How does a small helical protein hold on to a surface where greasy side chains sit among charged ones? The site on this target, a PTS EIIA type-1 domain-containing protein from Lactobacillaceae, mixes methionines and a leucine with acidic residues and a histidine. A binder has to cover the nonpolar parts without stranding charges away from water.

The target sequence is MMKLFQRKRTVTLAAPVNGMYVDLRKASETAITAGFAVEPMEGEIHAPIAGQITAVTAQTVTIAADFGCDYLVQIGDLTANLDDQVVNWQVAVGDAVSADVILANVSIDAIHAANQSALVTCGLIGKQAADFEISQTGLISQGNQLATLKIKA

The starting binder, an 82-residue miniprotein, is SIEDLSVEELEELLYAYFPLMDILESAAERGLLNSEEYAFYKEFDSPEIKRLGRKVFAVYIRKKKERERRERGEGPGHHHHQ

Structure prediction before any mutation:
């Protein structure tokens, strides 16, 4: 009976960009509690999940999605102070986005010329997932299902 | 030209490049590289080499997707010749 009251809701996150899978633990310090990173090989960054944009900063966006869960997409290291000429967000607070919609155009060349990380990091914030699984590593195509999370109701 | 390489050759380049950089970066962070070795690592950590890697990746992804479409019979010519 107790287990039947614990409903787990499944959420999938798509790869936001073409590149190489990177374990979240290699990313810079972040608010993400369950997620992954990708070393980007192209600068077009896409939404990993559908939802509503609720916050935009110089290097991050927040997507409010199903089950009252918030997801962060972070470009590079926040201490790098990348500006809008390097990270060009294509979305604004209040926008509804579907998965795979373009979120940003990023100048990877400019980031690397400044000896900074271009690593794209995304995942759940503000709560813990009940379960988390990576379904693909290595060379990643944008839009591939990369992670599965279980959310406790 | 990078465009003339096969999907397999491009894949080999990418899977050689990323572990090489990971190992060198780890060794540098741990202070294990002498000055000559560190200078060598920094040559691979250059924006120019990284740009080349992105060109290789772009060609690899395009060719891989084209091959997958043809193998499933989804290519433009394959569907129209039957």
């Amino acid at each position: 009976m107790m287990k039947l009251f614990q409903r787990k809701r499944t959420v999938t996150l798509a790869a936001p960009v073409n590149g190489m899978y990177v374990d979240l633990r290699k990313a810079s310090e972040t608010a993400i509690t369950a997620g992954f990173a990708v070393e980007p090989m192209e600068g077009e960054i896409h939404a990993p999940i559908a939802g509503q944009i609720t916050a935009v900063t110089a290097q991050t966006v927040t997507i409010a999605a199903d089950f009252g869960c918030d997801y962060l997409v972070q470009i590079g290291d926040l201490t790098a102070n990348l500006d809008d000429q390097v990270v060009n967000w294509q979305v604004a607070v209040g926008d509804a986005v579907s998965a795979d919609v373009i979120l940003a155009n990023v100048s990877i060349d400019a980031i690397h010329a400044a000896n900074q990380s271009a690593l794209v990091t995304c995942g759940l914030i503000g709560k813990q997932a009940a379960d988390f699984e990576i379904s693909q590593t290595g060379l990643i195509s944008q839009g591939n299902q990369l992670a599965t999370l279980k959310i406790k109701a | 030209s990078i465009e003339d390489l096969s999907v397999e050759e491009l894949e080999e380049l990418l899977y050689a490049y990323f572990p090489l950089m990971d190992i060198l970066e780890s060794a540098a962070e741990r202070g294990l590289l002498n000055s000559e070795e560190y200078a060598f690592y920094k040559e691979f950590d250059s924006p120019e080499i990284k740009r080349l890697g992105r060109k290789v990746f772009a060609v690899y992804i395009r060719k891989k997707k084209e091959r997958e479409r043809r193998e499933r019979g989804e290519g433009p010519g394959h569907h129209h010749h039957q």

All structures here are computed, and every verdict on binding is a prediction from a modelled interface, not a measurement. Each mutant is built on the running best and compared with it.

What does F18Y do? Phe18, on the binder's first helix, rests against the target's Met20, Met41 and Leu139. The mutation is expected to make little difference and is not kept. Tyr18 holds both methionines but loses Leu139, so the added hydroxyl seems tolerable here without offering anything.

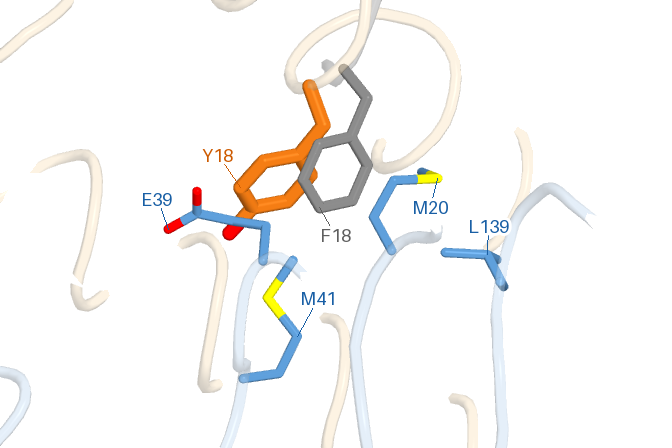
F18Y beside the target's Met20, Glu39, Met41 and Leu139, with the old side chain gray, the new one orange and target residues blue. In every panel, a dashed line is a polar contact in that particular model; the discussion ignores those that don't recur across predictions.

How does R54Y+F57Y fare on the binder's third helix? Arg54 lies against the target's Met41 and Ile108, forms a salt bridge with Asp109 and hydrogen-bonds to His112. Phe57 covers the target's Asn18, Gly19, Met41 and Leu139. The pair is expected to hurt badly, and no reliable bound arrangement emerges. Lost charge pairing or a poorly accommodated hydroxyl could be responsible.

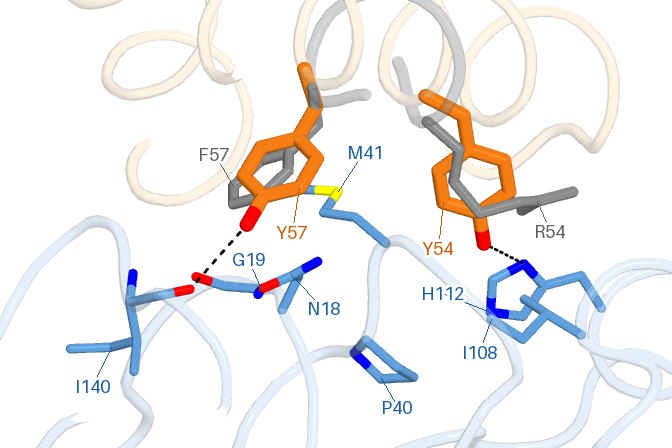
R54Y+F57Y with target residues including Asn18, Met41, Ile108 and His112.

What about two leucines, Y15L+F57L? The binder's Tyr15 contacts the target's Met20, Gly138 and Leu139 and hydrogen-bonds to the Leu139 backbone, while Phe57 covers the neighbouring patch. This mutant is expected to hurt severely, leaving its placement uncertain. Removing two rings may strip away too much nonpolar surface, though this pairing cannot say which matters more.

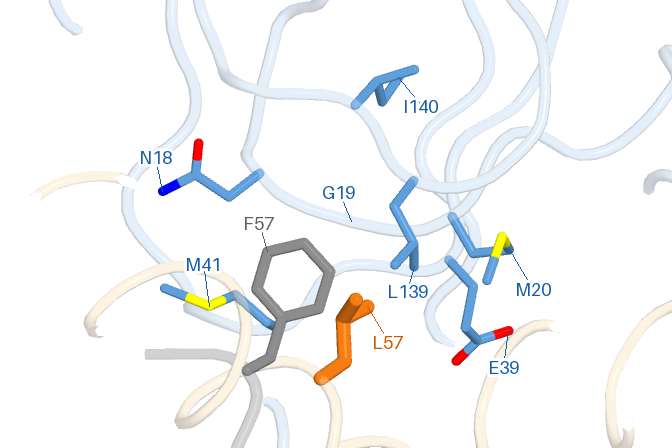
F57L with target residues including Asn18, Gly19, Met41 and Leu139.

What follows from F18I+R51K? The binder's Phe18 sits on the target's methionines and Leu139, and Arg51 pairs with the target's Asp109. The change is expected to hurt, and the model cannot dock it convincingly. Lysine keeps the charge but has less reach, and branched isoleucine may fit poorly where a flat ring lay.

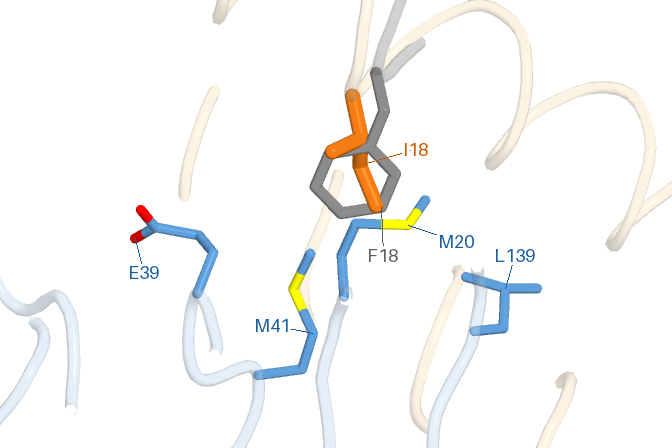
F18I with the target's Met20, Glu39, Met41 and Leu139.

What happens with M21R+E25M? Neither of these first-helix residues has a steady contact with the target. Together the mutations are expected to help, and this mutant becomes the running best. Arg21 forms a salt bridge with the target's Glu39, and both new side chains lie against its His112. The binder shifts, bringing Tyr17 onto the target's Met41 and Asp22 near its Glu39, while the Tyr15 hydrogen bond and the salt bridges of Asp22 and Arg51 disappear. The new charge pairing and packing plausibly outweigh those losses, though the credit cannot be divided.

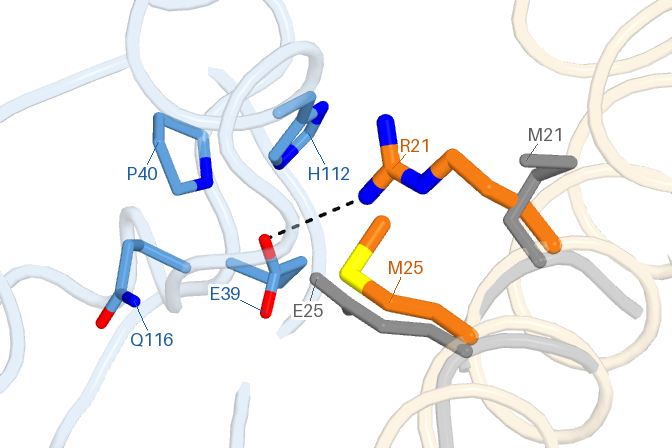
M21R+E25M with the target's Glu39, Pro40, His112 and Gln116, the old binder overlaid on the new pose.

Where does Y17M+K65Q lead? The binder's Tyr17 now leans on the target's Met41, and Lys65 grazes its Ser141. The prediction is that these mutations hurt. Neither replacement makes a lasting contact, and as the binder moves, Phe18 loses the target's Gly19, Glu39 and Leu139. Thinner nonpolar coverage may explain the decline.

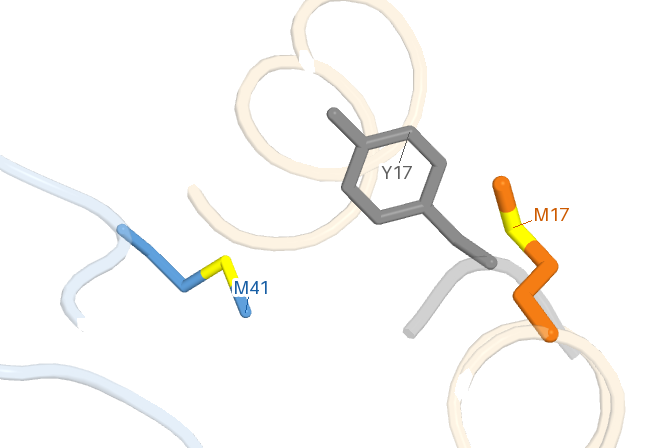
Y17M with the target's Met41.

How about E11Y+K50D? The binder's Glu11 touches the target's Leu139, and Lys50 both lies against and hydrogen-bonds to its His112. This combination is expected to hurt greatly, and it yields no trustworthy complex. Aspartate shortens the side chain and reverses its charge near the target's Asp109, a possible source of repulsion, but the bulky tyrosine could also be at fault.

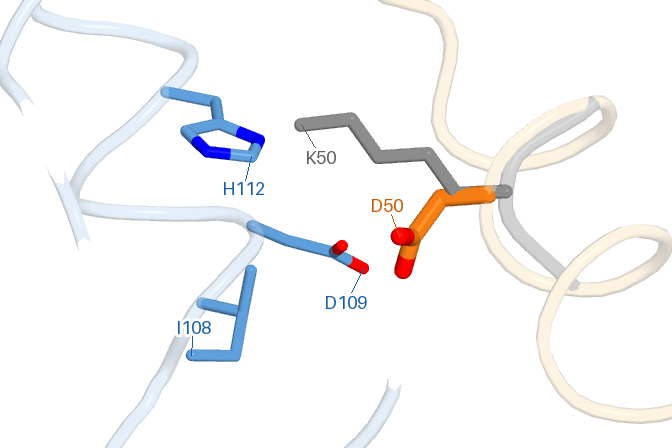
K50D overlaid on the earlier design's pose, with the target's Ile108, Asp109 and His112.

What comes of F18R+D45N? The binder's Phe18 now spans the target's Gly19, Met20, Glu39, Met41 and Leu139, whereas Asp45, on the second helix, only brushes its His112. These mutations are expected to hurt a great deal, with no dependable binding geometry. Putting a charge on a largely nonpolar patch is the likelier cause, even with the target's Glu39 nearby.

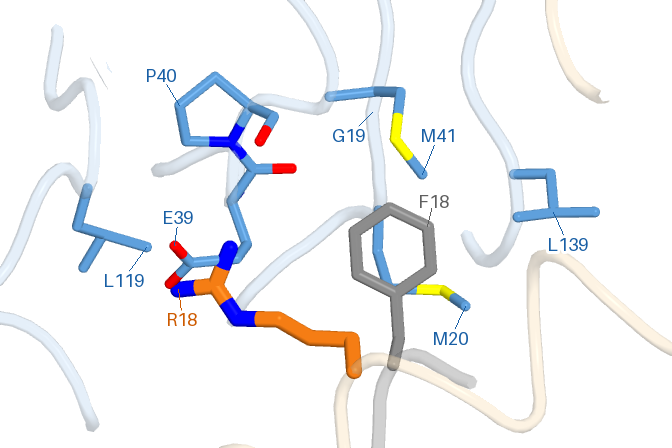
F18R overlaid on the earlier design's pose, with target residues including Met20, Glu39, Met41 and Leu139.

What is the effect of D22Q+Y60Q? The binder's Asp22 sits near the like-charged Glu39 of the target, and Tyr60 rests on the target's Leu139. The mutant is expected to hurt binding. Gln22 just reaches the target's Val22, Gln60 scarcely meets Leu139, and Phe18 also slips off that leucine as the binder shifts. Any relief of repulsion is apparently outweighed by lost packing.

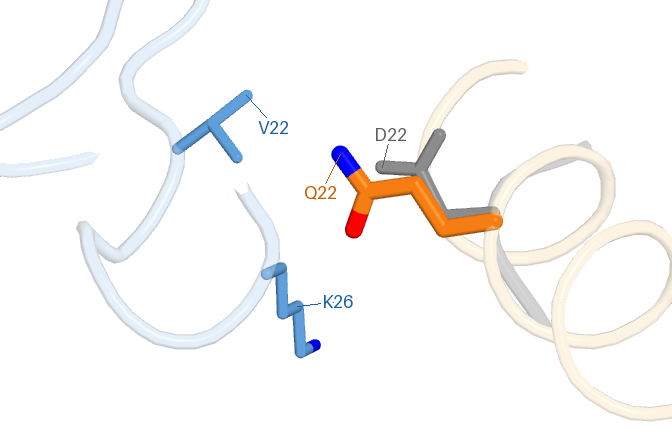
D22Q with the target's Val22 and Lys26, the old binder overlaid on the new pose.

What does E29P+R54E bring? The binder's Glu29 skims the target's Asn115, while Arg54 contacts its Met41 and Glu42 and pairs with Asp109. Binding is expected to stay about level, so the running best stands. Pro29 makes no steady contact, Glu54 still lies on Met41, and Arg21 loses its salt bridge. The binder's Arg51 takes over the pairing with Asp109, which may cushion the charge reversal.

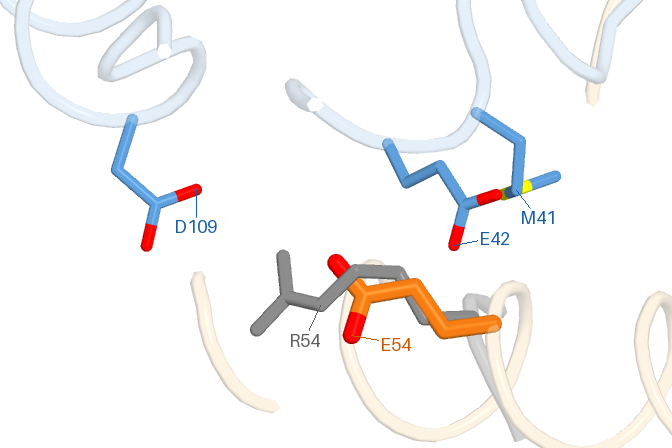
R54E with the target's Met41, Glu42 and Asp109.

And F18L+D22E? The binder's Phe18 has its broad footing around the target's methionines, and Asp22 is close to the target's Glu39. The two are expected to hurt. Leu18 reaches only Met20 and Met41, and Glu22 grazes the target's Val22 and Lys26. The binder shifts, taking Arg21 and Met25 off the target's His112. Leucine may cover too little of the patch, although its effect is not isolated.

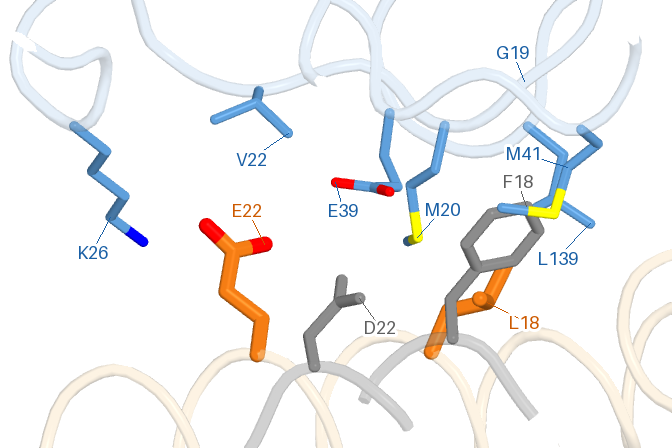
F18L+D22E with target residues including Met20, Val22, Lys26, Met41 and Leu139.

What does P19R change? Pro19, within the binder's first helix, has no steady target contact. The mutation is expected to help, and it joins the running best. Arg19 has no lasting contact either, but the binder resettles. Tyr15 regains its hydrogen bond, Pro47 meets the target's His112 and Arg51 pairs with its Asp109, while Tyr17 leaves its Met41. Proline disrupts helical hydrogen bonding, so replacing it may let the helix sit better.

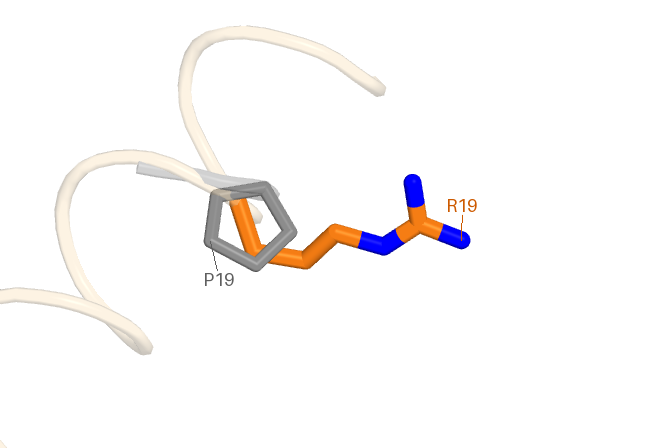
P19R with the old binder overlaid on the new pose and no target residue near enough to draw.

How do two hydroxyls, F18Y+F57Y, play out? Both binder phenylalanines touch the target's Met41 and Leu139, with Phe18 also on Met20 and Phe57 on Asn18 and Gly19. This double mutation is expected to hurt. Tyr57 gains a hydrogen bond to the backbone of the target's Ile140 but leaves Gly19, Tyr18 trades Leu139 for Glu39, and the binder's Ile61 loses the target's Asn18 and Ser141. One hydrogen bond seemingly fails to repay the disturbed packing.

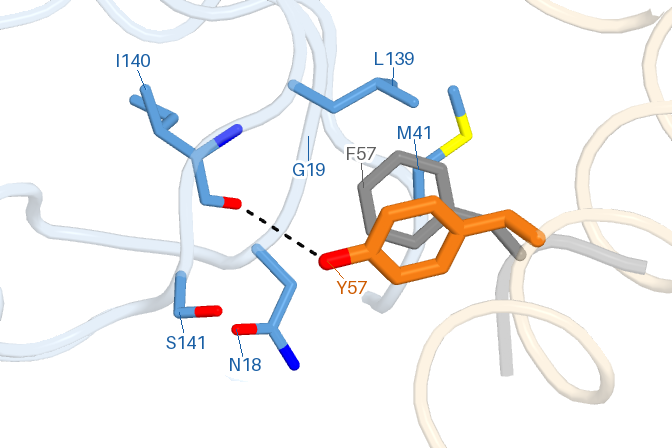
F57Y with target residues including Asn18, Gly19, Leu139 and Ile140.

What results from Y15L+G53F? The binder's Tyr15 contacts the target's Met20, Gly138 and Leu139, with its backbone hydrogen bond in place, and Gly53 has no steady contact. The pair is expected to help and is carried forward. Leu15 keeps only Leu139, and Phe53 lightly touches the target's Met41. These contacts do not explain the gain, though replacing glycine may steady the third helix. The tyrosine is dispensable here, which casts suspicion on F57L in the earlier Y15L+F57L.

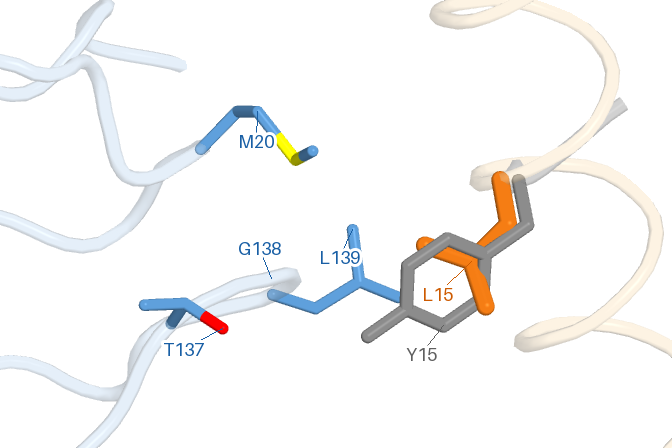
Y15L with the target's Met20, Thr137, Gly138 and Leu139.

Does A28V matter? The binder's Ala28 makes no steady contact with the target. The mutation is expected to be roughly neutral and is left out. Val28 makes none either, so its extra bulk presumably goes unused.

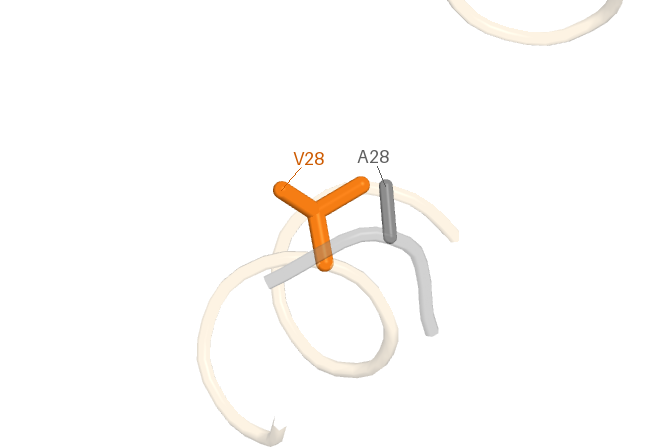
A28V, with no target residue within drawing range.

What does F18Y do in this background? The binder's Phe18 again rests on the target's Met20, Met41 and Leu139. Here the mutation is expected to hurt. Tyr18 keeps Met20 and Leu139 but loses Met41. In each setting tyrosine gives up one of the three nonpolar partners, and the cost appears to depend on the surrounding design.

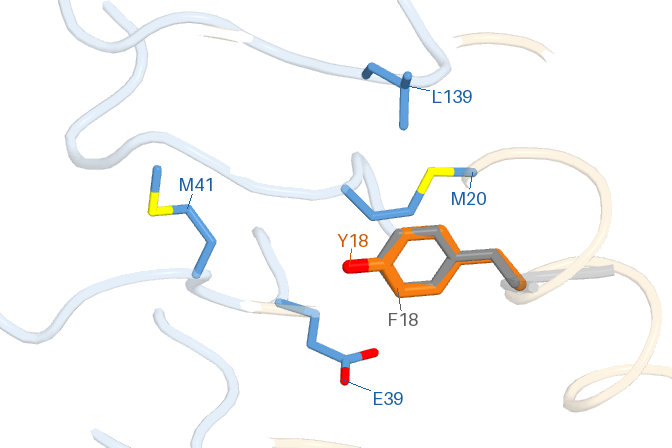
F18Y with the target's Met20, Glu39, Met41 and Leu139.

What about the charge added by A16E? Ala16, on the binder's first helix, has no regular target partner. No appreciable change in binding is expected, and alanine stays. Glu16 also finds no partner, probably leaving its charge in water.

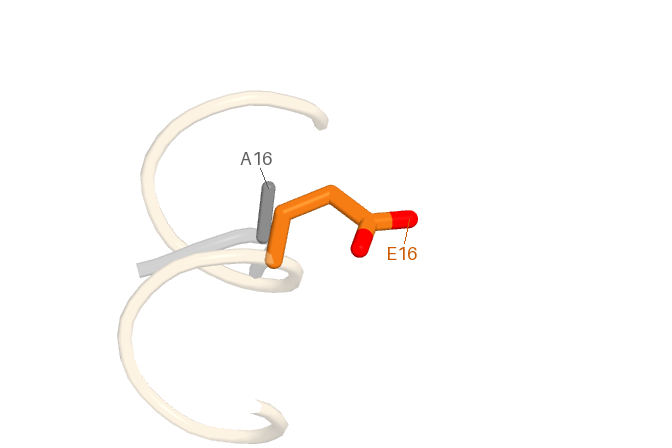
A16E, with no target residue close enough to appear.

How does I49L compare? Ile49, on the binder's third helix, has no sustained contact with the target. The mutation is expected neither to help nor to hurt, and it is not adopted. Leu49 likewise stays clear, as might be expected of a conservative swap outside the interface.

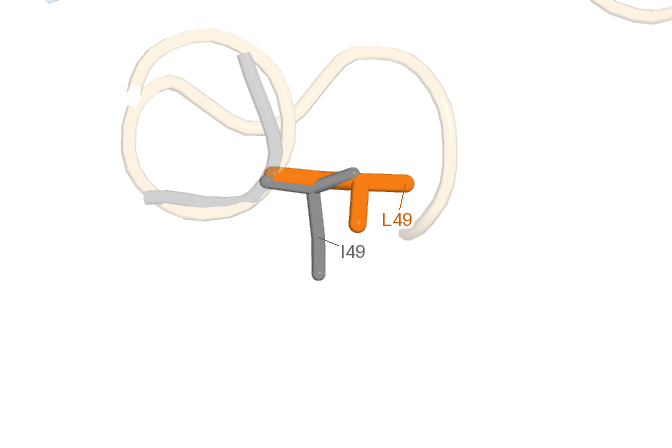
I49L, with no target residue near enough to show.

The best design overall carries Y15L+P19R+M21R+E25M+G53F. It has a confidently modelled interface and is predicted to bind far better than the starting binder.

Its sequence is SIEDLSVEELEELLLAYFRLRDILMSAAERGLLNSEEYAFYKEFDSPEIKRLFRKVFAVYIRKKKERERRERGEGPGHHHHQ

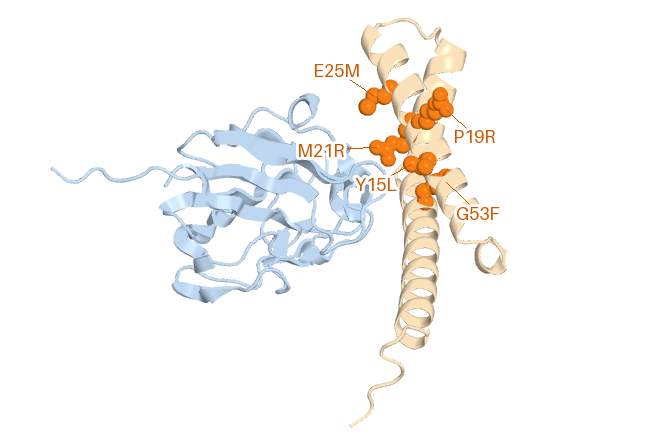
The final complex, with the target pale blue, the binder pale orange and side chains that differ from the start as orange spheres.

What, then, does this target want? The predictions favor nonpolar cover over its Met20, Met41 and Leu139. Phenylalanines at binder positions 18 and 57 supply the centre, Glu11, Leu14, Leu15 and Tyr60 surround the target's Leu139, and Ile61 meets its Asn18 and Ser141. Around this patch they favor positive side chains: Arg21 for the target's Glu39, Arg51 and Arg54 for its Asp109, and Lys50, alongside Pro47, against its His112. Arg54 appears replaceable when Arg51 can pair with Asp109.

The predictions also favor arginine over proline at binder position 19, although it makes no steady contact. They argue against smaller, charged or hydroxyl-bearing replacements for the two central phenylalanines and, less certainly, against an acid at position 50 or glutamine at 60. Most of those warnings come from paired mutations, so the blame on any single one remains an inference.